Target: extracellular serine-rich protein from Ceratocystis (possibly a single domain of it).

Target sequence: MRFTLATLLAAATVLAAPSPTVETGPSPGFHAPAATHSVWISENEIYPPNTVAKVGDSINFIFVRGTDMVAQSSYDAPCVQLKGGFYFGPYFIDGPKHHSIFLEVMNNDPIWLFNGAEDHCHNRGVVGAINSPETAEMNVAGFKKAAMAK

Starting minibinder: MELELELEAKDGSRWSFVATLVDIKPAPGGEKIMWFRIRIQRIENPEDVPYWRVGVLVPNDASDEEVLRLVYPVLMGFYEMLN

In silico complex, binder last:
Amino acid sequence: MRFTLATLLAAATVLAAPSPTVETGPSPGFHAPAATHSVWISENEIYPPNTVAKVGDSINFIFVRGTDMVAQSSYDAPCVQLKGGFYFGPYFIDGPKHHSIFLEVMNNDPIWLFNGAEDHCHNRGVVGAINSPETAEMNVAGFKKAAMAK
Amino acid sequence: MELELELEAKDGSRWSFVATLVDIKPAPGGEKIMWFRIRIQRIENPEDVPYWRVGVLVPNDASDEEVLRLVYPVLMGFYEMLN
């Protein structure tokens, strides 16, 4: 791989970021506070296999032990990172403290997840979803079966 | 706080990756969650690309350098899949 050009703006001032007051927060509907949903990533599973979350909620991806990662795929291509999708890790956890990385839910589209460390996705079906529609054509069980096929 | 990377993908296209601090939430145990908006754009032909808000867990007294060490790999994770 080649890095031909990389520019780091290390003098990054926390400049005139948009005011701490959100400019156009949707005022109507003081709704329930945003929830945080834990999603545990291990060599054997993503747990829970499907997480139902509302827009504005957070996902806490928790890595407990060993070497693991979580990345976004498409439904039709399990175990393959979606172009422009997230890839968190690999994290190397050898102490009692877990590692967390948080993701905000920005829309209602399903997010398909896999742990590709040491080929766990293919070998153990280590996949999951956020907001899977759970239809006959599109569901976590089918996603896992596809991940483990061949 | 803002981290910007300008990187070239294997095909020669150039991309801007920007993580901008947009919120800080308290967390138990002397820690906080620092939320970053992640924006990824092709420089020559900027289009709407999905962006995410990603939070990193750091001690309350974490230096900027400690925080950026957690944020930099997040940007690199997005970059790797543009190749």

Nothing here was measured; the structures and the effects on binding are all computational predictions.

## Step 1: L21Y+G77I

The first step examined L21Y+G77I, and predicted binding was greatly diminished. Binder position 21, in strand 2, lay off the interface with either residue. G77, in the binder's helix, had made a backbone hydrogen bond to target Q81, whereas isoleucine leaned on target Y87 and G89. The binder settled differently, its L57 gaining target F102 and its W52 losing target I111. A branched, nonpolar side chain may have been a poor fit at 77, though L21Y could have contributed. The starting design remained the incumbent.

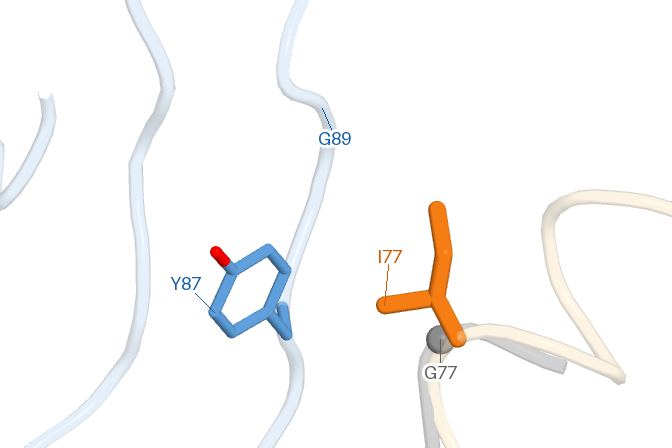
G77I by target Y87 and G89, with the old binder laid onto the new pose; in close-ups the old side chain is gray, the new one orange and target residues blue. Here and below, any dashes link polar atoms that lie close in one sampled model; some don't hold up in repeat predictions, and the text doesn't count them.

## Step 2: L7F+V74A

The binder bearing L7F+V74A was predicted to stick less well than the incumbent. Position 7, in strand 1, stayed clear of the target. In the helix, V74 had grazed target F88 and I101; alanine rested against F88 alone, and the binder moved, bringing its M81 to target G84. Less hydrophobic bulk at 74, or a fold disturbed by phenylalanine, could explain the loss. Neither mutation was kept.

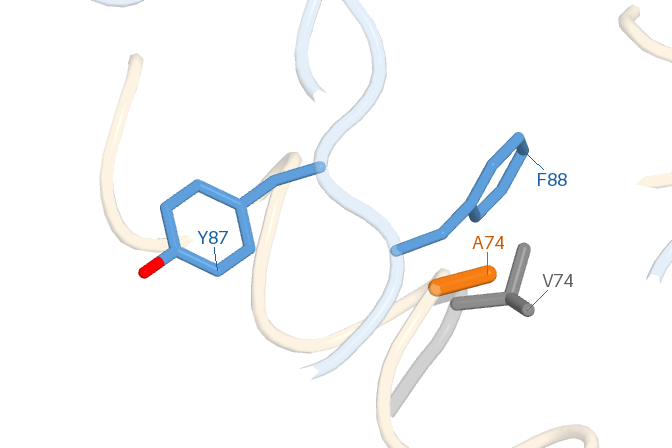
V74A near target Y87 and F88, with the old binder laid onto the new pose.

## Step 3: W52R+M81A

When W52R+M81A was introduced, the modelled complex was tighter. W52, in binder strand 4, had lain against target Q72, F86, L103 and I111. Arginine traded that packing for a hydrogen bond to the backbone of target G84. In the helix, M81 had touched target Q81, and alanine touched both Q81 and K83. The binder repositioned, and its R53 left target M106. A polar partner and a smaller neighbor plausibly suited this target loop, although their contributions could not be separated. This variant became the incumbent.

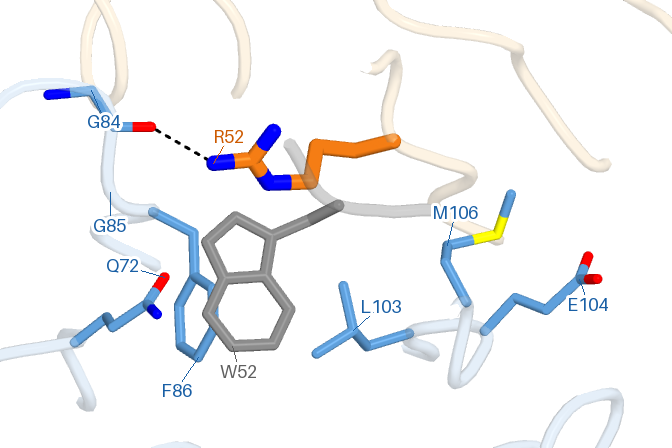
W52R among target Q72, G84, G85, F86, L103, E104 and M106.

## Step 4: R53I+V74I

Judged against the incumbent, the R53I+V74I variant's predicted hold was neither firmer nor looser. In strand 4, I53 gave up arginine's salt bridge to target E104, but kept the backbone hydrogen bond and packing with it and added target M106. In the helix, I74 sat against target F88, while binder V54 lost target I101. The salt bridge therefore seemed replaceable, at least when nonpolar contacts were added. The incumbent stayed.

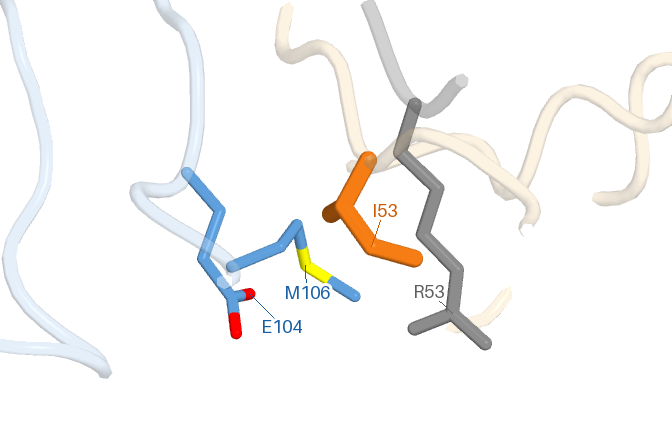
R53I beside target E104 and M106.

## Step 5: G77A+A81L

Introducing G77A+A81L sharply lowered predicted binding. Both sites were in the binder's helix. A77 met target Y87 and lacked glycine's hydrogen bond to target Q81, while L81 kept target Q81 but lost K83. The binder also changed position. As in step 1, a nonpolar residue at 77 accompanied a large loss, although leucine might equally have undone a close fit at 81. Both mutations were discarded.

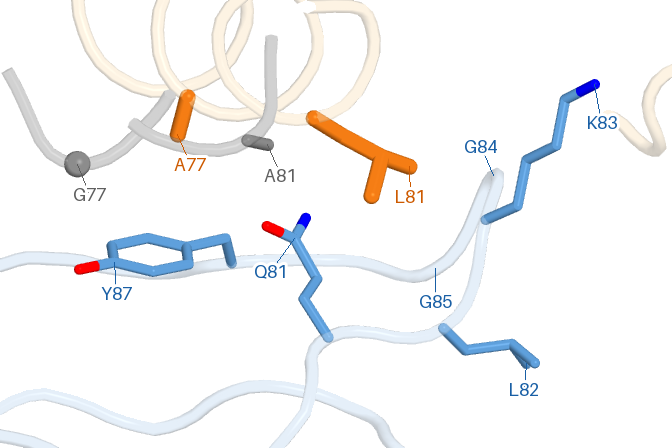
G77A and A81L by target Q81, L82, K83, G84, G85 and Y87.

## Step 6: L57A+F78M

This step examined L57A+F78M, which diminished computed binding. Position 57, in strand 4, only brushed target S100 and F102 with either residue. The helix's F78 had covered target G85 and F86, but methionine retained just F86; the binder shifted and its V74 came against target F88. A flat ring probably covered the glycine-containing loop better than a flexible chain, though L57A may have shared the blame. The incumbent was unchanged.

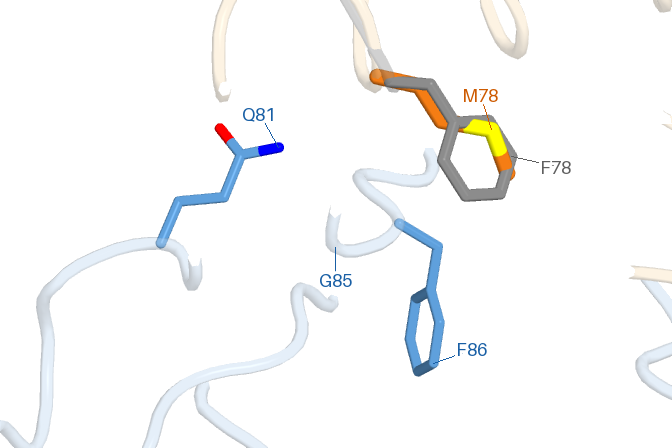
F78M near target Q81, G85 and F86, with the old binder laid onto the new pose.

## Step 7: P50K+R52Y

The binder bearing P50K+R52Y was expected to stick better than the incumbent. In strand 4, P50 had made no lasting contact, and lysine came just within reach of target K83 and G84. Y52 preserved arginine's hydrogen bond to the target G84 backbone and added one to target Q72, while binder Y51 lost target M106. Tyrosine may have suited the site by combining a ring with a hydrogen-bonding tip, and replacing proline may have relaxed the strand. The pair was carried forward in the new incumbent.

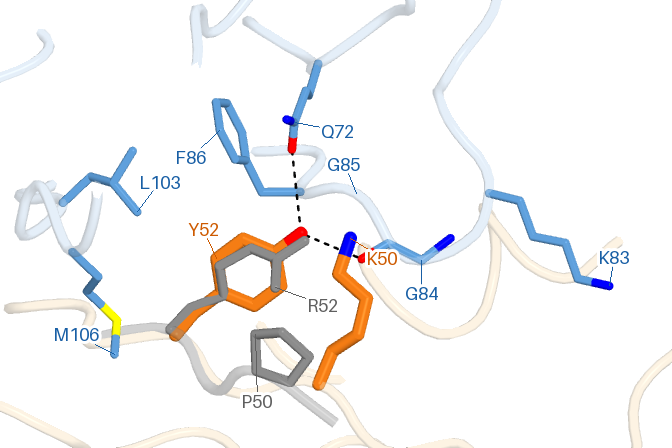
P50K and R52Y by target Q72, K83, G84, G85, F86, L103 and M106, with the old binder laid onto the new pose.

## Step 8: R42N+D48E

With R42N+D48E introduced, the predicted complex was about as tight as before. Neither binder position 42, in strand 3, nor 48, in a loop, engaged the target before or after. The binder's placement changed, but with no evident cost or benefit, and the incumbent stood.

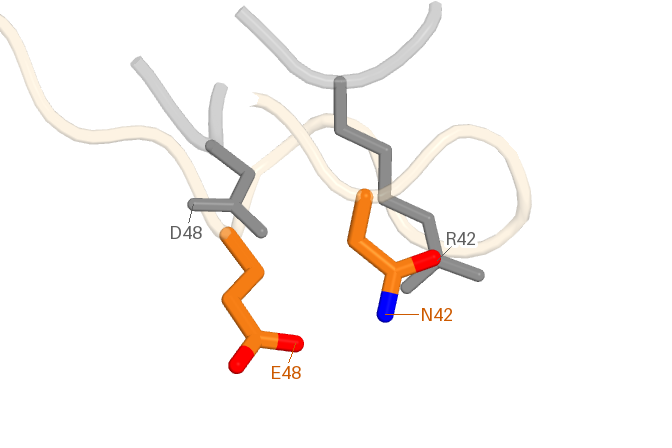
R42N and D48E, with no target residue close enough to be drawn.

## Step 9: D64L+M76I

The D64L+M76I variant's modelled hold roughly matched the incumbent's. Both helix positions had been free of the target. I76 remained so, while L64 picked up T13 in the target's N-terminal stretch. Binder Y52 lost its hydrogen bond to target Q72, which suggested that this bond was not essential. The variant was not adopted.

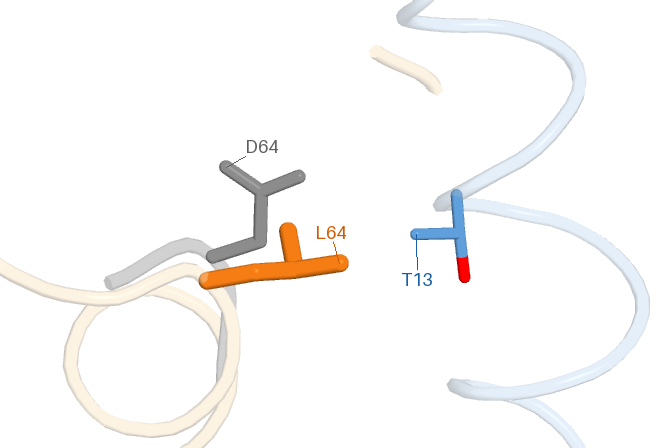
D64L beside target T13, with the old binder laid onto the new pose.

## Step 10: E2T+G77N

Introducing E2T+G77N left predicted binding intact. Position 2, in strand 1, made no contact either way. In the helix, N77 replaced glycine's bond to target Q81 with hydrogen bonds to the backbone of target Y87 and G89, and also nestled against Y87. Binder Y52 lost its bond to target Q72 but gained packing with G85 and F86, and binder A81 exchanged target Q81 for a backbone hydrogen bond with G84.

Position 77 could thus accept a side chain. Asparagine's amide presumably satisfied backbone groups that alanine and isoleucine could not. With no net gain, the incumbent was retained.

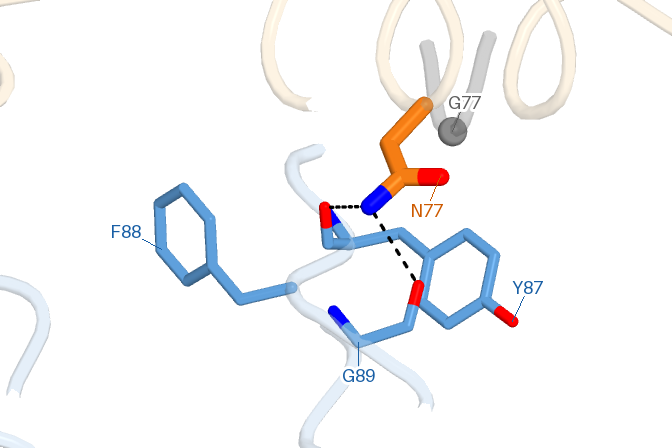
G77N alongside target Y87, F88 and G89.

## Step 11: Y52R+A81I

Here Y52R+A81I was examined, and predicted binding was diminished. In strand 4, R52 kept the bond to target G84 but not the one to Q72. The helix's A81 had fitted against target Q81, K83 and G84; isoleucine instead met G84, G85, F86 and Y87. In the displaced binder, G77 lost its bond to target Q81, V54 lost target I101, F78 swapped target G85 for F88, and L57 gained target S100.

Bulk at 81 may have pushed the helix out of place, consistent with step 5, but reversing part of step 7 could also have mattered. Neither mutation was kept.

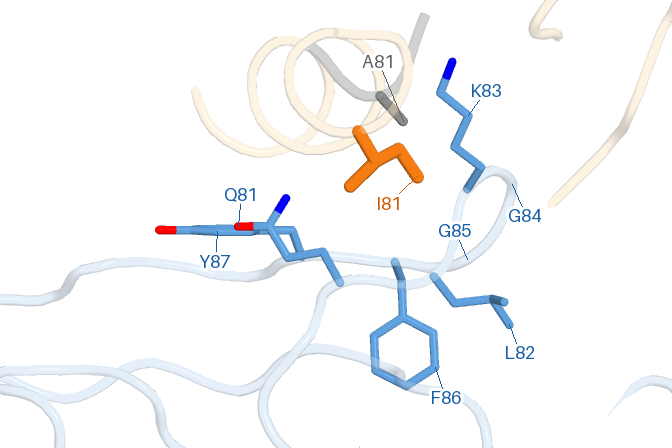
A81I by target Q81, L82, K83, G84, G85, F86 and Y87.

## Step 12: V22F+I40P

The binder bearing V22F+I40P was computed to stick worse than the incumbent. Position 22, in strand 2, formed no stable contact with either residue, and proline in strand 3 removed I40's faint contact with target G84. The binder moved, its Y51 reaching target M106 and its V74 target F88. These contacts explained little. Proline, lacking a backbone NH, may have disrupted the binder's sheet. The incumbent stayed.

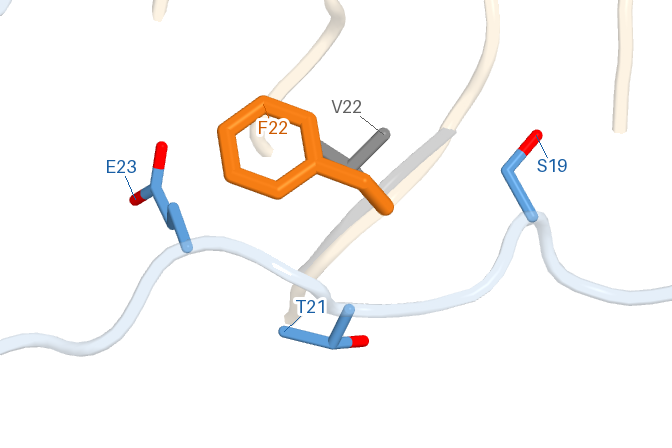
V22F near target S19, T21 and E23, with the old binder laid onto the new pose.

## Step 13: L3V+G55D

When L3V+G55D was introduced, the predicted complex was far weaker, and the binder could not be placed reliably. L3, in strand 1, had been away from the target, whereas G55, in strand 4, had paired backbone to backbone with target F102. Aspartate probably forced bulk and charge into a tight strand pairing amid hydrophobic residues, though no dependable structure was available to confirm it. The variant was dropped.

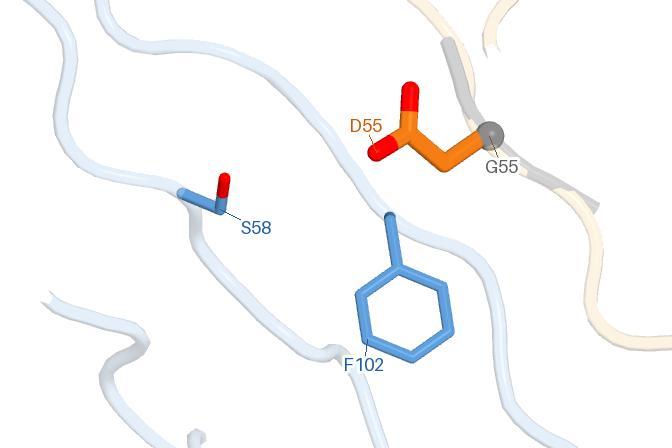
G55D near target S58 and F102, with the variant laid onto the earlier design's pose.

## Step 14: E6V+E31K

Against the incumbent, the E6V+E31K variant's expected hold was essentially unchanged. Position 6, in strand 1, remained out of contact. E31, in strand 3, had formed a salt bridge with target K97, and lysine found no partner. Tolerance of this charge reversal suggested that the bridge contributed little, as is common for exposed ion pairs. The incumbent was kept.

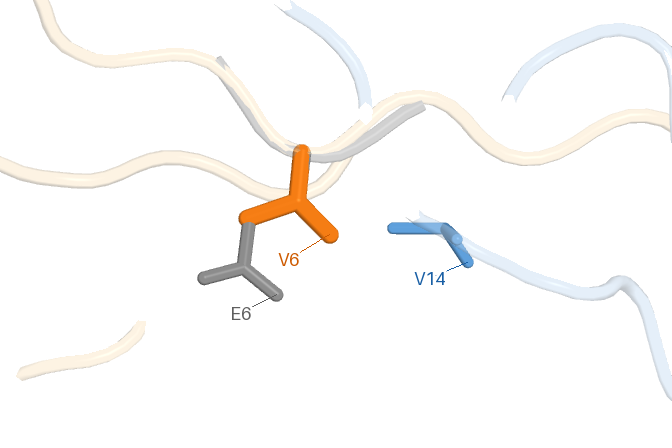
E6V near target V14, with the old binder laid onto the new pose.

## Step 15: L3Y+L57E

Introducing L3Y+L57E left computed binding about level. Position 3, in strand 1, stayed off the interface, and E57 in strand 4 skimmed target S100 and F102 as leucine had. Binder D11 gained a salt bridge with target K83, and binder Y52 and F78 gained target G85 and F88, respectively. The hydrogen bonds from Y52 to target Q72 and from G77 to target Q81 disappeared. These changes may have offset one another, and the incumbent stood.

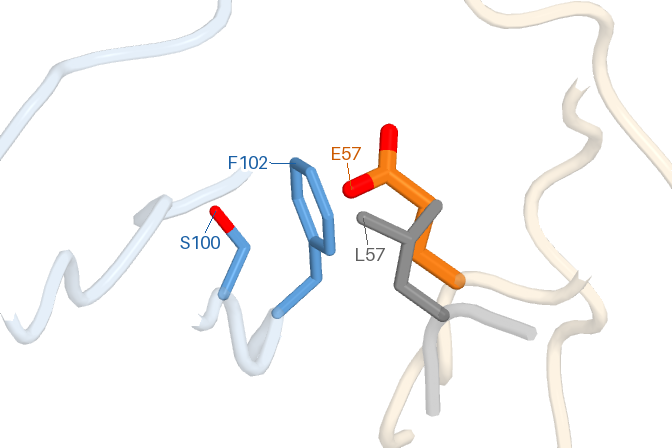
L57E beside target S100 and F102.

## Step 16: E4F+L68F

This step examined E4F+L68F, and predicted binding was largely unaffected. Neither binder position had contacted the target. F4, in strand 1, now lightly touched target T4, L5 and A6, while F68 in the helix remained apart. Such glancing contact apparently added little, and the mutations were not retained.

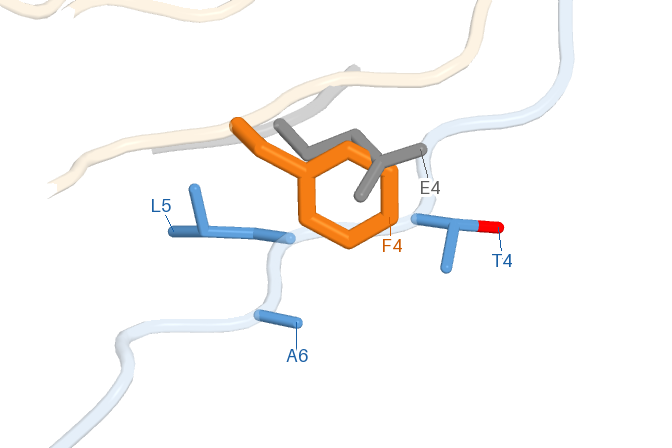
E4F near target T4, L5 and A6.

## Step 17: E2H+L68I

The binder bearing E2H+L68I was predicted to stick about as well as the incumbent. From sites that had made no contact, H2 in strand 1 grazed target T7 and I68 in the helix grazed target L8. Binder V74 gained target F88, while binder Y52 again lost its bond to target Q72 at no apparent cost. The incumbent was unchanged.

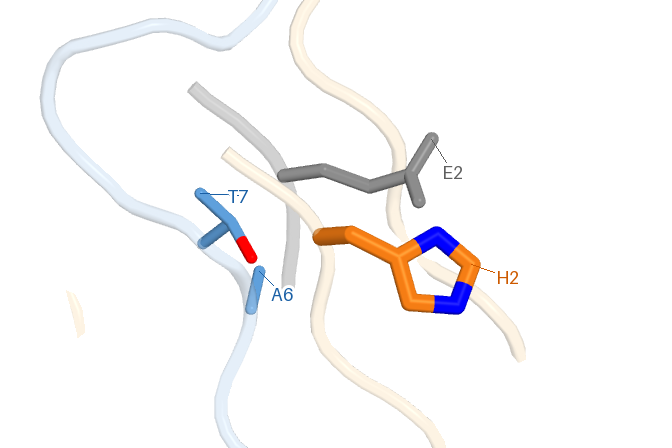
E2H near target A6 and T7.

## The resulting design

The overall best was the step 7 design, P50K+W52Y+M81A relative to the start. It was predicted to bind better than the starting design, with a confidently modelled interface.

Final sequence: MELELELEAKDGSRWSFVATLVDIKPAPGGEKIMWFRIRIQRIENPEDVKYYRVGVLVPNDASDEEVLRLVYPVLMGFYEALN

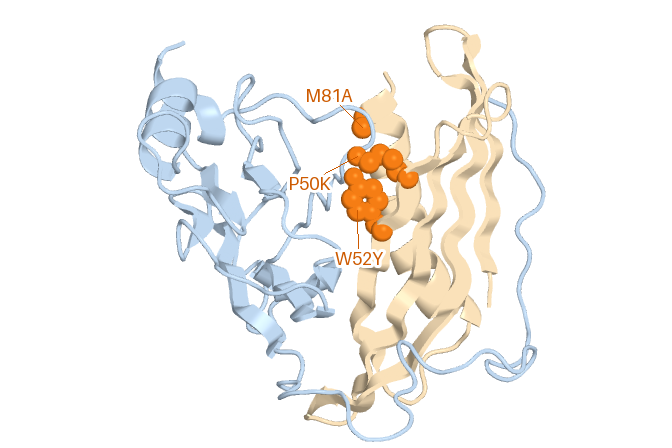
The whole final complex, with the target pale blue, the binder pale orange and the side chains that differ from the start as orange spheres.

## What the predictions favor

The predictions favored a binder strand paired with the target's, through backbone hydrogen bonds from R53 to target E104 and from G55 to target F102. Glycine was the safe choice at 55, while 53 also accepted isoleucine. Hydrophobic side chains surrounded this pairing: binder I33 on target F102, W35 across target S58 and F102 to E104, and V54 on target F88 and I101. These three were never varied.

Along the target loop from Q81 to G89, the favored binder had a hydrogen-bond donor at 52 reaching the G84 backbone, preferably tyrosine, alongside K50. Its helix had valine or isoleucine at 74, glycine or asparagine at 77, phenylalanine at 78 and a small alanine at 81, with L82 against target K83. Because mutations came in pairs, each preference is an inference.

The predictions argued against nonpolar side chains at 77, bulk at 81, aspartate at 55 and proline at 40. They offered little reason to pursue the salt bridges to target K97 and E104, the hydrogen bond to target Q72, or contacts with the target's N-terminal stretch.